How can a small protein cover a surface where oily side chains lie among charges of both signs? This site on the bacterial tRNA(fMet)-specific endonuclease VapC mixes phenylalanine, leucine and isoleucine, which favor burial, with lysine, arginine and acidic residues, which need water or a polar partner.

The target sequence is MKYLLDTDHISCIQRRSRQDFQRLKSRMARYSSQDFALSIISFHEQTLGAHTFINRAKNNAEILKGYTLLREILQDFSKFPVLAFDEKALMIFERLQKKKVRIGTMDLKIASIALSRDLVLLTRNDQDFIKVPDLKMEDWISEV

The starting design, a helical minibinder of 64 residues, is MTIDDAKEYVVRRFGFVNALYLVFNIRLYSRDEMTFDEFKSKARELGDPDIEAFLREFERDLGR

Computed backbone of the complex, before any changes:
Amino acid sequence: MKYLLDTDHISCIQRRSRQDFQRLKSRMARYSSQDFALSIISFHEQTLGAHTFINRAKNNAEILKGYTLLREILQDFSKFPVLAFDEKALMIFERLQKKKVRIGTMDLKIASIALSRDLVLLTRNDQDFIKVPDLKMEDWISEV
Amino acid sequence: MTIDDAKEYVVRRFGFVNALYLVFNIRLYSRDEMTFDEFKSKARELGDPDIEAFLREFERDLGR
């Protein structure tokens, strides 16, 4: 296992433009499927999206759609390797907070998971993640 | 096969990227957010040699 997908790379596979997807797919084809993982943080972020949709629902059809989506996110993520935010990740997260690494809390948690397992984070958000010491990151979907 | 059986099928038969893509498109099809012809077209875009065997099984039970 070598690579952890950030939420933007997951979304690229799920719903993105053909060019971004083909670029990502052709590069991932160089590796074993066992080399990739998702994180519990990306699951959390997608469930927050479903939660917001449910809270803004204006009719029964939208309520049903929102809860259906929430259940599907749970079921679909469970079919892939989803890395935990465990004690090792928590120790790294606390250390990064004490060093005053100022990025979003969700981003800092996913970076801590990647560091705890010596994984390369696949992300488009190099502006924030470059602030995390020792984090290996690559962007597989942006055009050169 | 059920929708969930189809998702399990693709996880077992395809690599990580293709499985994640197909699981998501099975979700969209099951929600009536794409037609079966659109689903087949998106699945064939993967260029995976196992796609036609999958689509044959999927169509038999879920293509209606």

All structures and binding effects here, however plausible, are computed rather than measured. Each candidate carries mutations in the binder and is compared with the parent sequence, the best design up to that point.

## Positions 21 and 24

Are arginine in place of Tyr21 and leucine in place of Phe24 likely to reinforce the interaction? No, it is predicted to be badly undermined. In the parent sequence, Tyr21 rests against the target's Phe21, and Phe24 against its Gln14 and Arg15. The candidate has no reliable placement. Losing aromatic surface may be the cause, but neither mutation can be singled out.

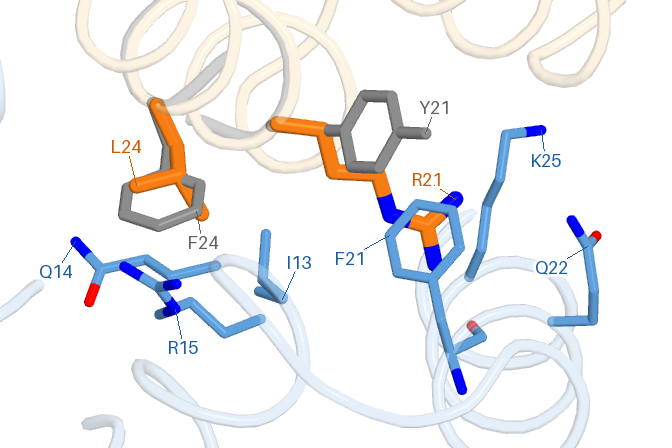
Arginine in place of Tyr21 and leucine in place of Phe24, overlaid on the parent's pose near target Gln14, Arg15 and Phe21, with old side chains gray, new ones orange and target residues blue. Throughout, dashed lines are the polar contacts of just the one model drawn; the discussion ignores those that don't recur across predictions.

## Positions 20 and 21

Do lysine in place of Leu20 and isoleucine in place of Tyr21 damage the interface? Yes, predicted binding suffers greatly. The binder adopts a different pose: position 20 leaves target Ile13 and Phe80 for Leu69 and a salt bridge with Glu72, while position 21 leaves target Phe21 for Phe53 and Leu69. Lysine's charge may be unwelcome in leucine's nonpolar niche.

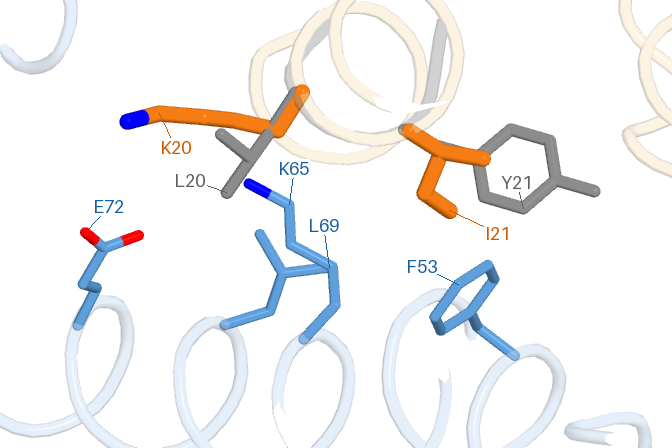
Lysine in place of Leu20 and isoleucine in place of Tyr21 near target Phe53, Leu69 and Glu72, with the old binder overlaid on the new pose.

## Position 30

Does the candidate with valine in place of Ser30 bind more tightly than the parent sequence? No, modelled binding is weaker. Serine only grazes target Glu72, and valine finds no lasting partner. Binder Glu8 and Tyr21 gain packing with target Lys79 and Arg16, respectively, so the contacts do not explain the decline.

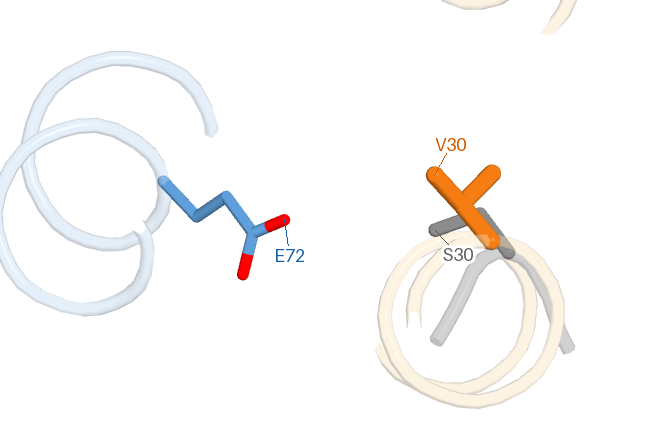
Valine in place of Ser30, near target Glu72.

## Positions 7 and 19

Could tyrosine in place of Lys7 and isoleucine in place of Ala19 weaken the interaction? Yes, they are expected to weaken it sharply. Lys7 forms a salt bridge with target Asp76, and Ala19 fits against target Phe80. No dependable pose emerges for the candidate, perhaps because tyrosine lacks the charge, isoleucine needs more room, or both.

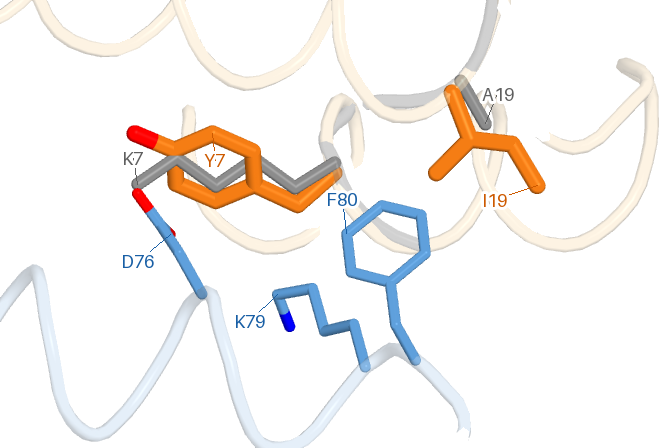
Tyrosine in place of Lys7 and isoleucine in place of Ala19, overlaid on the parent's pose near target Asp76, Lys79 and Phe80.

## Positions 17, 20 and 23

Does a candidate with glutamate in place of Val17, glycine in place of Leu20 and phenylalanine in place of Val23 outperform the parent sequence? No, it is predicted to fall far short. The original residues together cover target Ile13, Phe21, Met28 and Phe80. Adding charge, a cavity and bulk could each disturb this hydrophobic layer, and the candidate's position is uncertain.

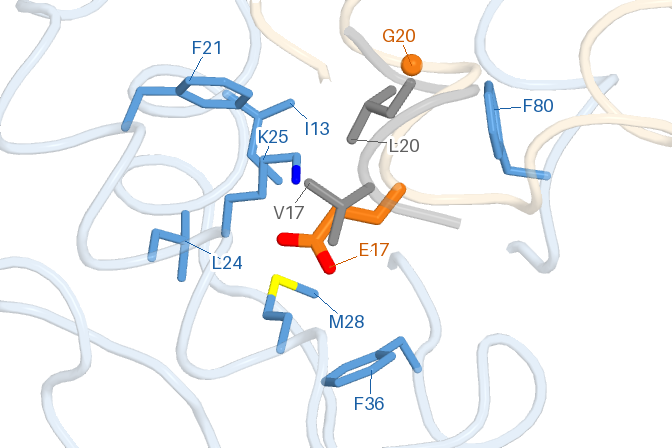
Glutamate in place of Val17 and glycine in place of Leu20, overlaid on the parent's pose near target Ile13, Phe21, Met28 and Phe80.

## Positions 27 and 28

Would alanine in place of Arg27 and asparagine in place of Leu28 make binding weaker or stronger? Much weaker, by prediction. Arg27 lies along target Glu72 and pairs with target Asp76, whereas Leu28 has no persistent target contact. The candidate lacks a convincing pose. Removing the salt bridge is a plausible cause, though asparagine also favors helices less than leucine does.

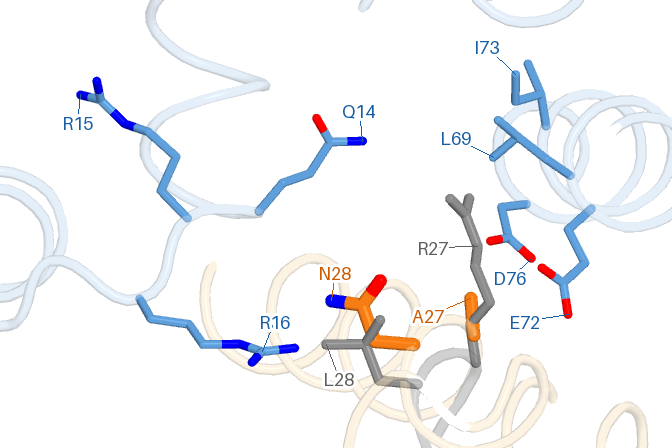
Alanine in place of Arg27 and asparagine in place of Leu28, with target Gln14, Glu72 and Asp76.

## Positions 24 and 28

Is the interaction likely to be reinforced by methionine in place of Phe24 and isoleucine in place of Leu28? No, it is undermined in the model. Met24 keeps target Gln14 but loses target Arg15, and position 28 still has no steady partner. Binder Arg27 gains a hydrogen bond to target Gln46, while binder Arg31 loses its salt bridge to target Glu72. A ring may suit position 24 better, though that mutation is not isolated.

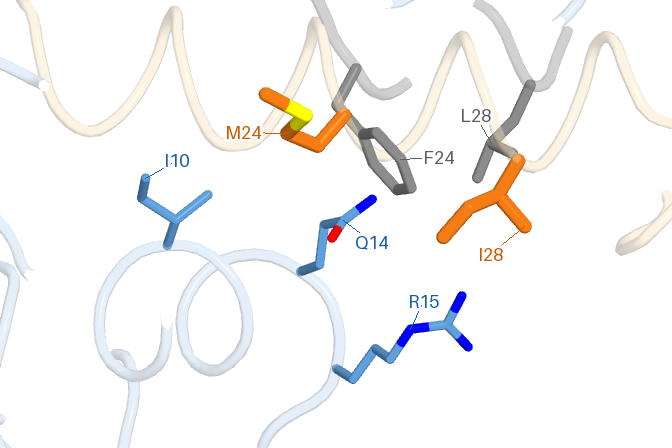
Methionine in place of Phe24 and isoleucine in place of Leu28, with target Ile10, Gln14 and Arg15.

## Position 27

Does tyrosine in place of Arg27 damage the interface? Yes, computed binding suffers severely. This mutation alone leaves the binder without a trustworthy pose. Arginine offers a long, positive side chain to the target's acidic Glu72 and Asp76, and a rigid, neutral ring probably cannot fill that role.

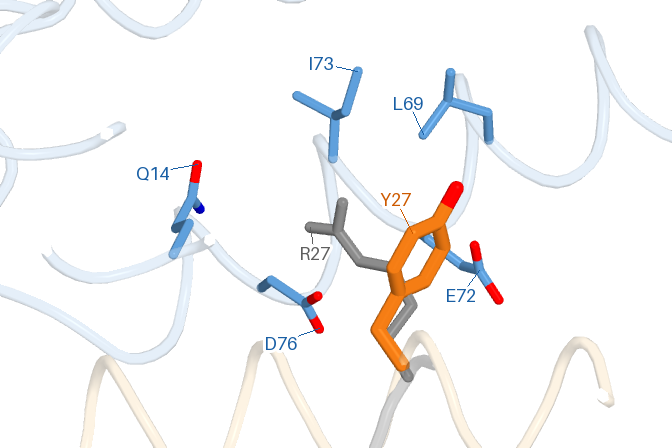
Tyrosine in place of Arg27, overlaid on the parent's pose near target Glu72, Ile73 and Asp76.

## Positions 4, 16 and 46

Is binding tighter with proline in place of Asp4, leucine in place of Phe16 and phenylalanine in place of Leu46? No, it is predicted to be far weaker. Phe16 nestles among target Leu5, Met28, Phe36, Leu38 and Phe80. Asp4 pairs with target Lys79, and Leu46 meets target Phe21 and Lys25. The candidate cannot be placed reliably, and an underfilled pocket, a lost salt bridge or crowding could each contribute.

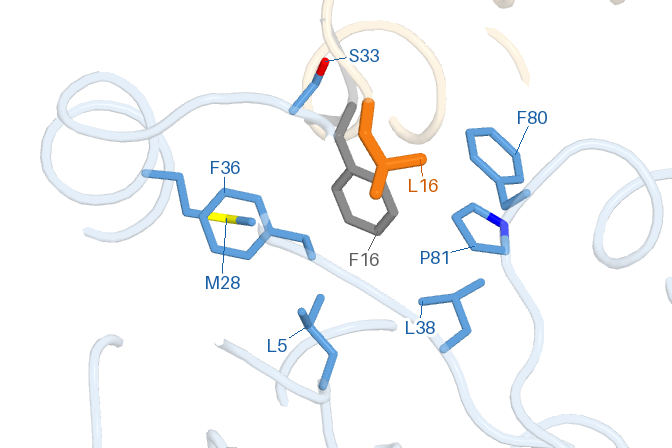
Leucine in place of Phe16, overlaid on the parent's pose among target Leu5, Met28, Phe36, Leu38 and Phe80.

## Positions 24, 31 and 42

Could tyrosine in place of Phe24, leucine in place of Arg31 and asparagine in place of Lys42 weaken the interaction? Unlikely; they are predicted to strengthen it, and all three enter the parent sequence. Arg31 pairs with target Glu72 but sits near the like charge of target Lys65. Leu31 instead lies against target Thr68 and Leu69, while binder Lys7 takes over the salt bridge. Tyr24 retains target Gln14, and position 42 stays out of steady contact. Trading repulsion for packing may help, although the credit belongs to the set.

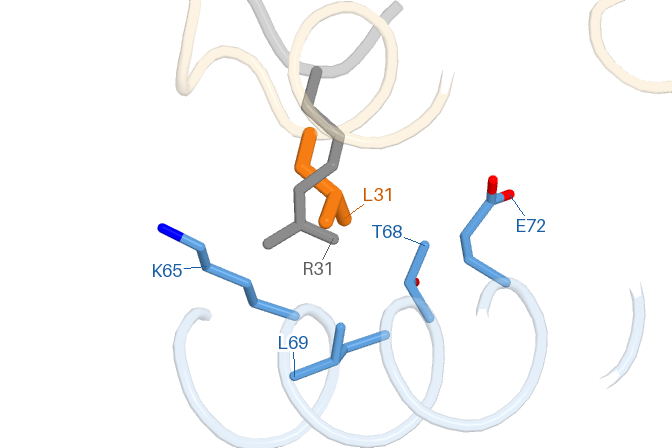
Leucine in place of Arg31, near target Lys65, Thr68, Leu69 and Glu72.

## Positions 11, 20 and 24

Does a candidate with arginine in place of Val11, serine in place of Leu20 and phenylalanine in place of Tyr24 outperform the parent sequence? No, its predicted binding is far poorer. Val11 touches target Lys79 and Phe80, and Leu20 spans target Ile13 and Phe80, but the candidate finds no clear pose. Since the starting design accommodates Phe24, suspicion falls on the added charge and the small, polar serine.

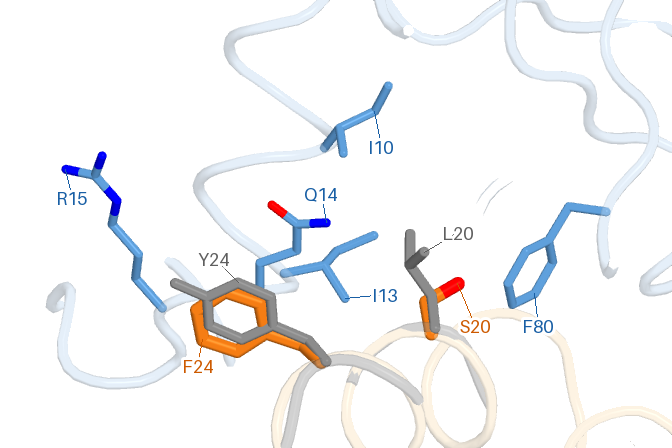
Phenylalanine in place of Tyr24 and serine in place of Leu20, overlaid on the parent's pose near target Ile13, Gln14 and Phe80.

## Positions 20, 24 and 33

Would alanine in place of Leu20, isoleucine in place of Tyr24 and alanine in place of Glu33 give weaker or stronger binding? Far weaker, the model suggests. The mutations shorten the side chain facing target Ile13 and Phe80, remove the ring beside target Gln14 and delete the acid paired with target Lys65. Any of these losses could explain why the pose becomes uncertain.

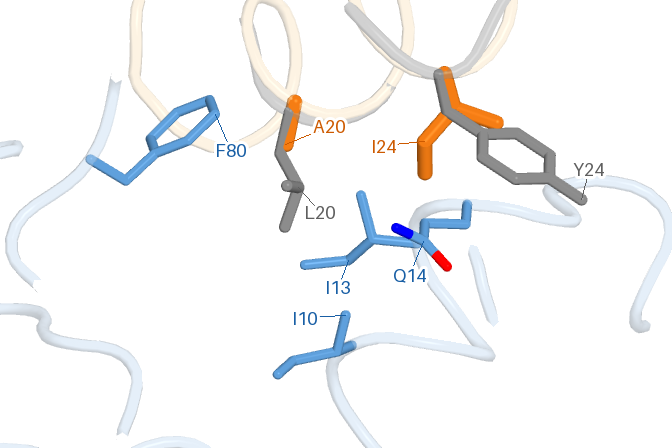
Alanine in place of Leu20 and isoleucine in place of Tyr24, overlaid on the parent's pose near target Ile13, Gln14 and Phe80.

## Positions 7 and 45

Are arginine in place of Lys7 and aspartate in place of Glu45 likely to reinforce the interaction? No, they are expected to undermine it. Arg7 keeps the salt bridges to target Glu72 and Asp76 but approaches the target's positive Arg71. The shorter Asp45 loses its pairing with target Arg16, and binder Asp4 switches from target Lys79 to Arg71. Both mutations conserve charge, so reach and shape appear to matter too.

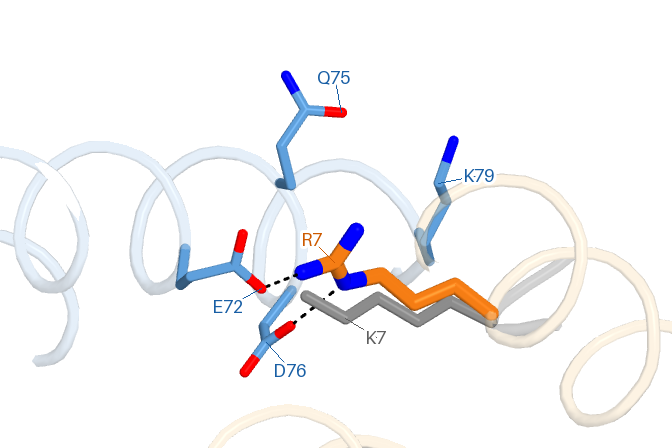
Arginine in place of Lys7, near target Glu72, Gln75, Asp76 and Lys79.

## Position 23

Does lysine in place of Val23 harm the interface? Yes, predicted binding suffers heavily. Valine sits against target Asp76 and Phe80, while the lysine candidate has no credible placement. Despite the nearby acid, this spot probably needs a compact nonpolar group, since burying lysine means stripping water from its charge.

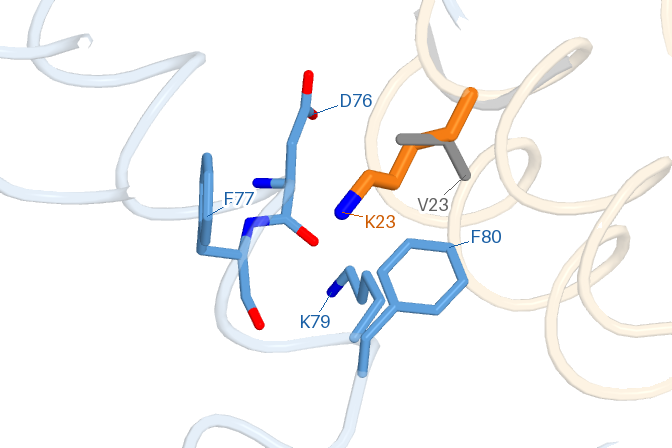
Lysine in place of Val23, overlaid on the parent's pose near target Asp76, Lys79 and Phe80.

## Positions 8 and 17

Does the candidate with serine in place of Glu8 and alanine in place of Val17 bind more tightly? Yes, modelled binding is tighter, and both mutations are carried forward. Position 8 exchanges a salt bridge with target Lys79 for a hydrogen bond. Ala17 keeps target Lys25 and Met28 but gives up target Ile13 and Phe21. These reduced contacts do not explain the gain, though alanine's preference for helices might contribute.

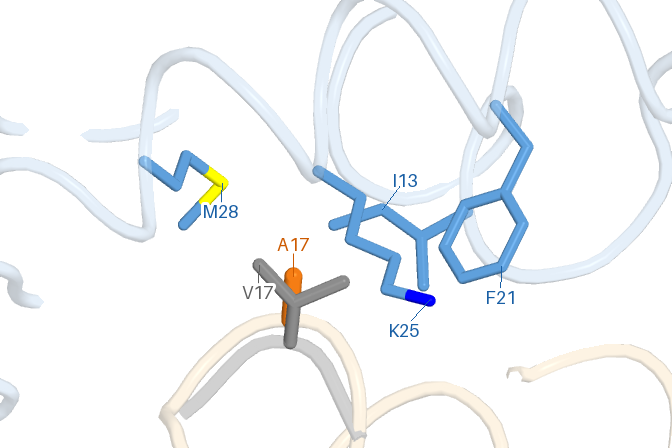
Alanine in place of Val17, near target Ile13, Phe21, Lys25 and Met28.

## Position 21

Could arginine in place of Tyr21 weaken the interaction? Unlikely; predicted binding stays similar, and the parent sequence keeps tyrosine. Arginine still lies against target Phe21 and replaces packing on target Ile13 with a hydrogen bond to its backbone. This tolerance hints that leucine at position 24 hurts the first candidate, although the surrounding sequence now differs.

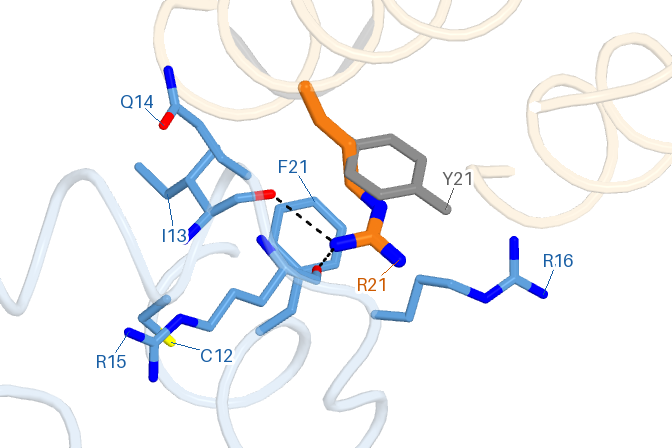
Arginine in place of Tyr21, near target Ile13 and Phe21.

## Position 31

Does the candidate with methionine in place of Leu31 outperform the parent sequence? Yes, it is predicted to bind better and becomes the new parent sequence. Methionine preserves the contacts with target Thr68 and Leu69 and extends to target Glu72, while binder Leu46 regains packing with target Lys25. A longer, flexible, uncharged side chain seems to follow this helix surface more closely.

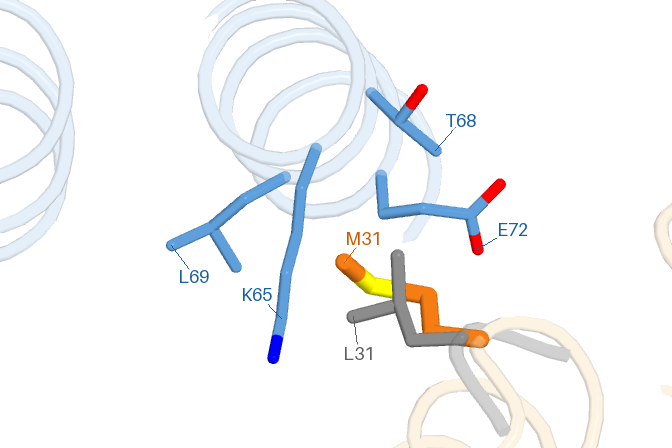
Methionine in place of Leu31, near target Thr68, Leu69 and Glu72.

## Positions 11 and 30

Would alanine in place of Val11 and valine in place of Ser30 make binding weaker or stronger? Probably neither; the predictions are roughly equal, so the parent sequence stands. Ala11 loses target Phe80 and only brushes target Lys79, while Val30 settles against target Glu72. Binder Asp4 and Lys7 lose hydrogen bonds to target Gln75, and binder Arg27 gains one to target Gln46. Gains and losses may cancel.

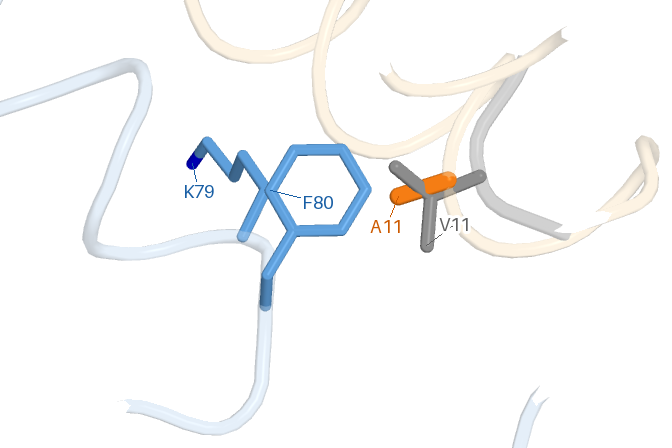
Alanine in place of Val11, near target Lys79 and Phe80.

## Positions 4, 14 and 46

Is the interaction likely to be reinforced by isoleucine in place of Asp4, alanine in place of Phe14 and lysine in place of Leu46? No, it is predicted to be greatly undermined. Ile4 still touches target Gln75 but loses the hydrogen bond there and the salt bridge to target Lys79. Lys46 gives up leucine's hold on target Phe21 and Lys25, and position 14 only skims target Ser33 either way. The losses at positions 4 and 46 may both count.

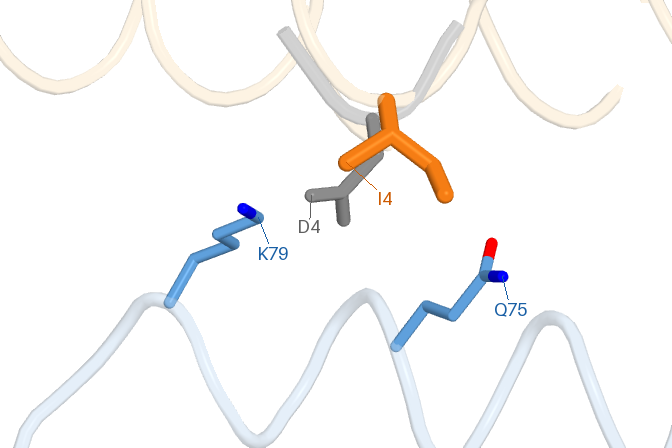
Isoleucine in place of Asp4, near target Gln75 and Lys79.

## What does this target want from a binder?

The best design is the candidate that introduces Met31, which also inherits Ser8, Ala17, Tyr24 and Asn42. It has a confidently modelled interface and is predicted to bind far better than the starting design.

Its sequence is MTIDDAKSYVVRRFGFANALYLVYNIRLYSMDEMTFDEFKSNARELGDPDIEAFLREFERDLGR

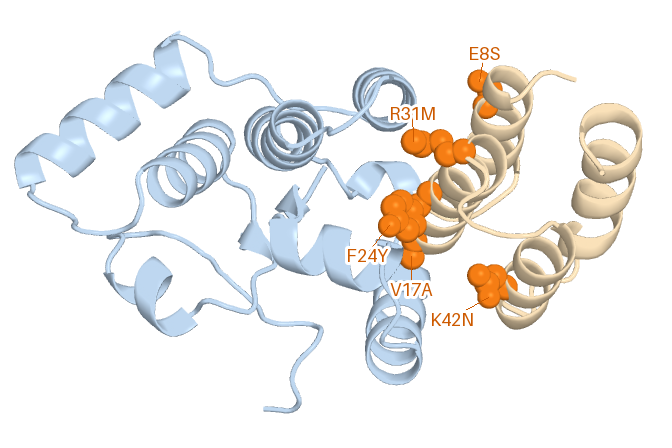
The final complex, with the target pale blue, the binder pale orange and side chains that differ from the start as orange spheres.

The predictions favor a hydrophobic center on the binder's second helix. Phe16 fills the pocket lined by target Leu5, Met28, Phe36 and Leu38, Leu20 spans target Ile10, Ile13 and Phe80, and compact Ala19 and Val23 also meet target Phe80. Around these, the favored binder has a small residue at 17, an aromatic ring at 24, uncharged methionine at 31 and leucine at 46. Position 21 accepts tyrosine or arginine.

They also favor matched charges around that center: binder Lys7 and Arg27 toward target Glu72 and Asp76, and binder Asp4, Glu33 and Glu45 toward target Lys79, Lys65 and Arg18, respectively. The clearest things to avoid are lysine at 23 and tyrosine at 27, each very costly to predicted binding on its own. Shrinking Leu20 or making it polar also looks unfavorable, although that evidence comes only from combined mutations.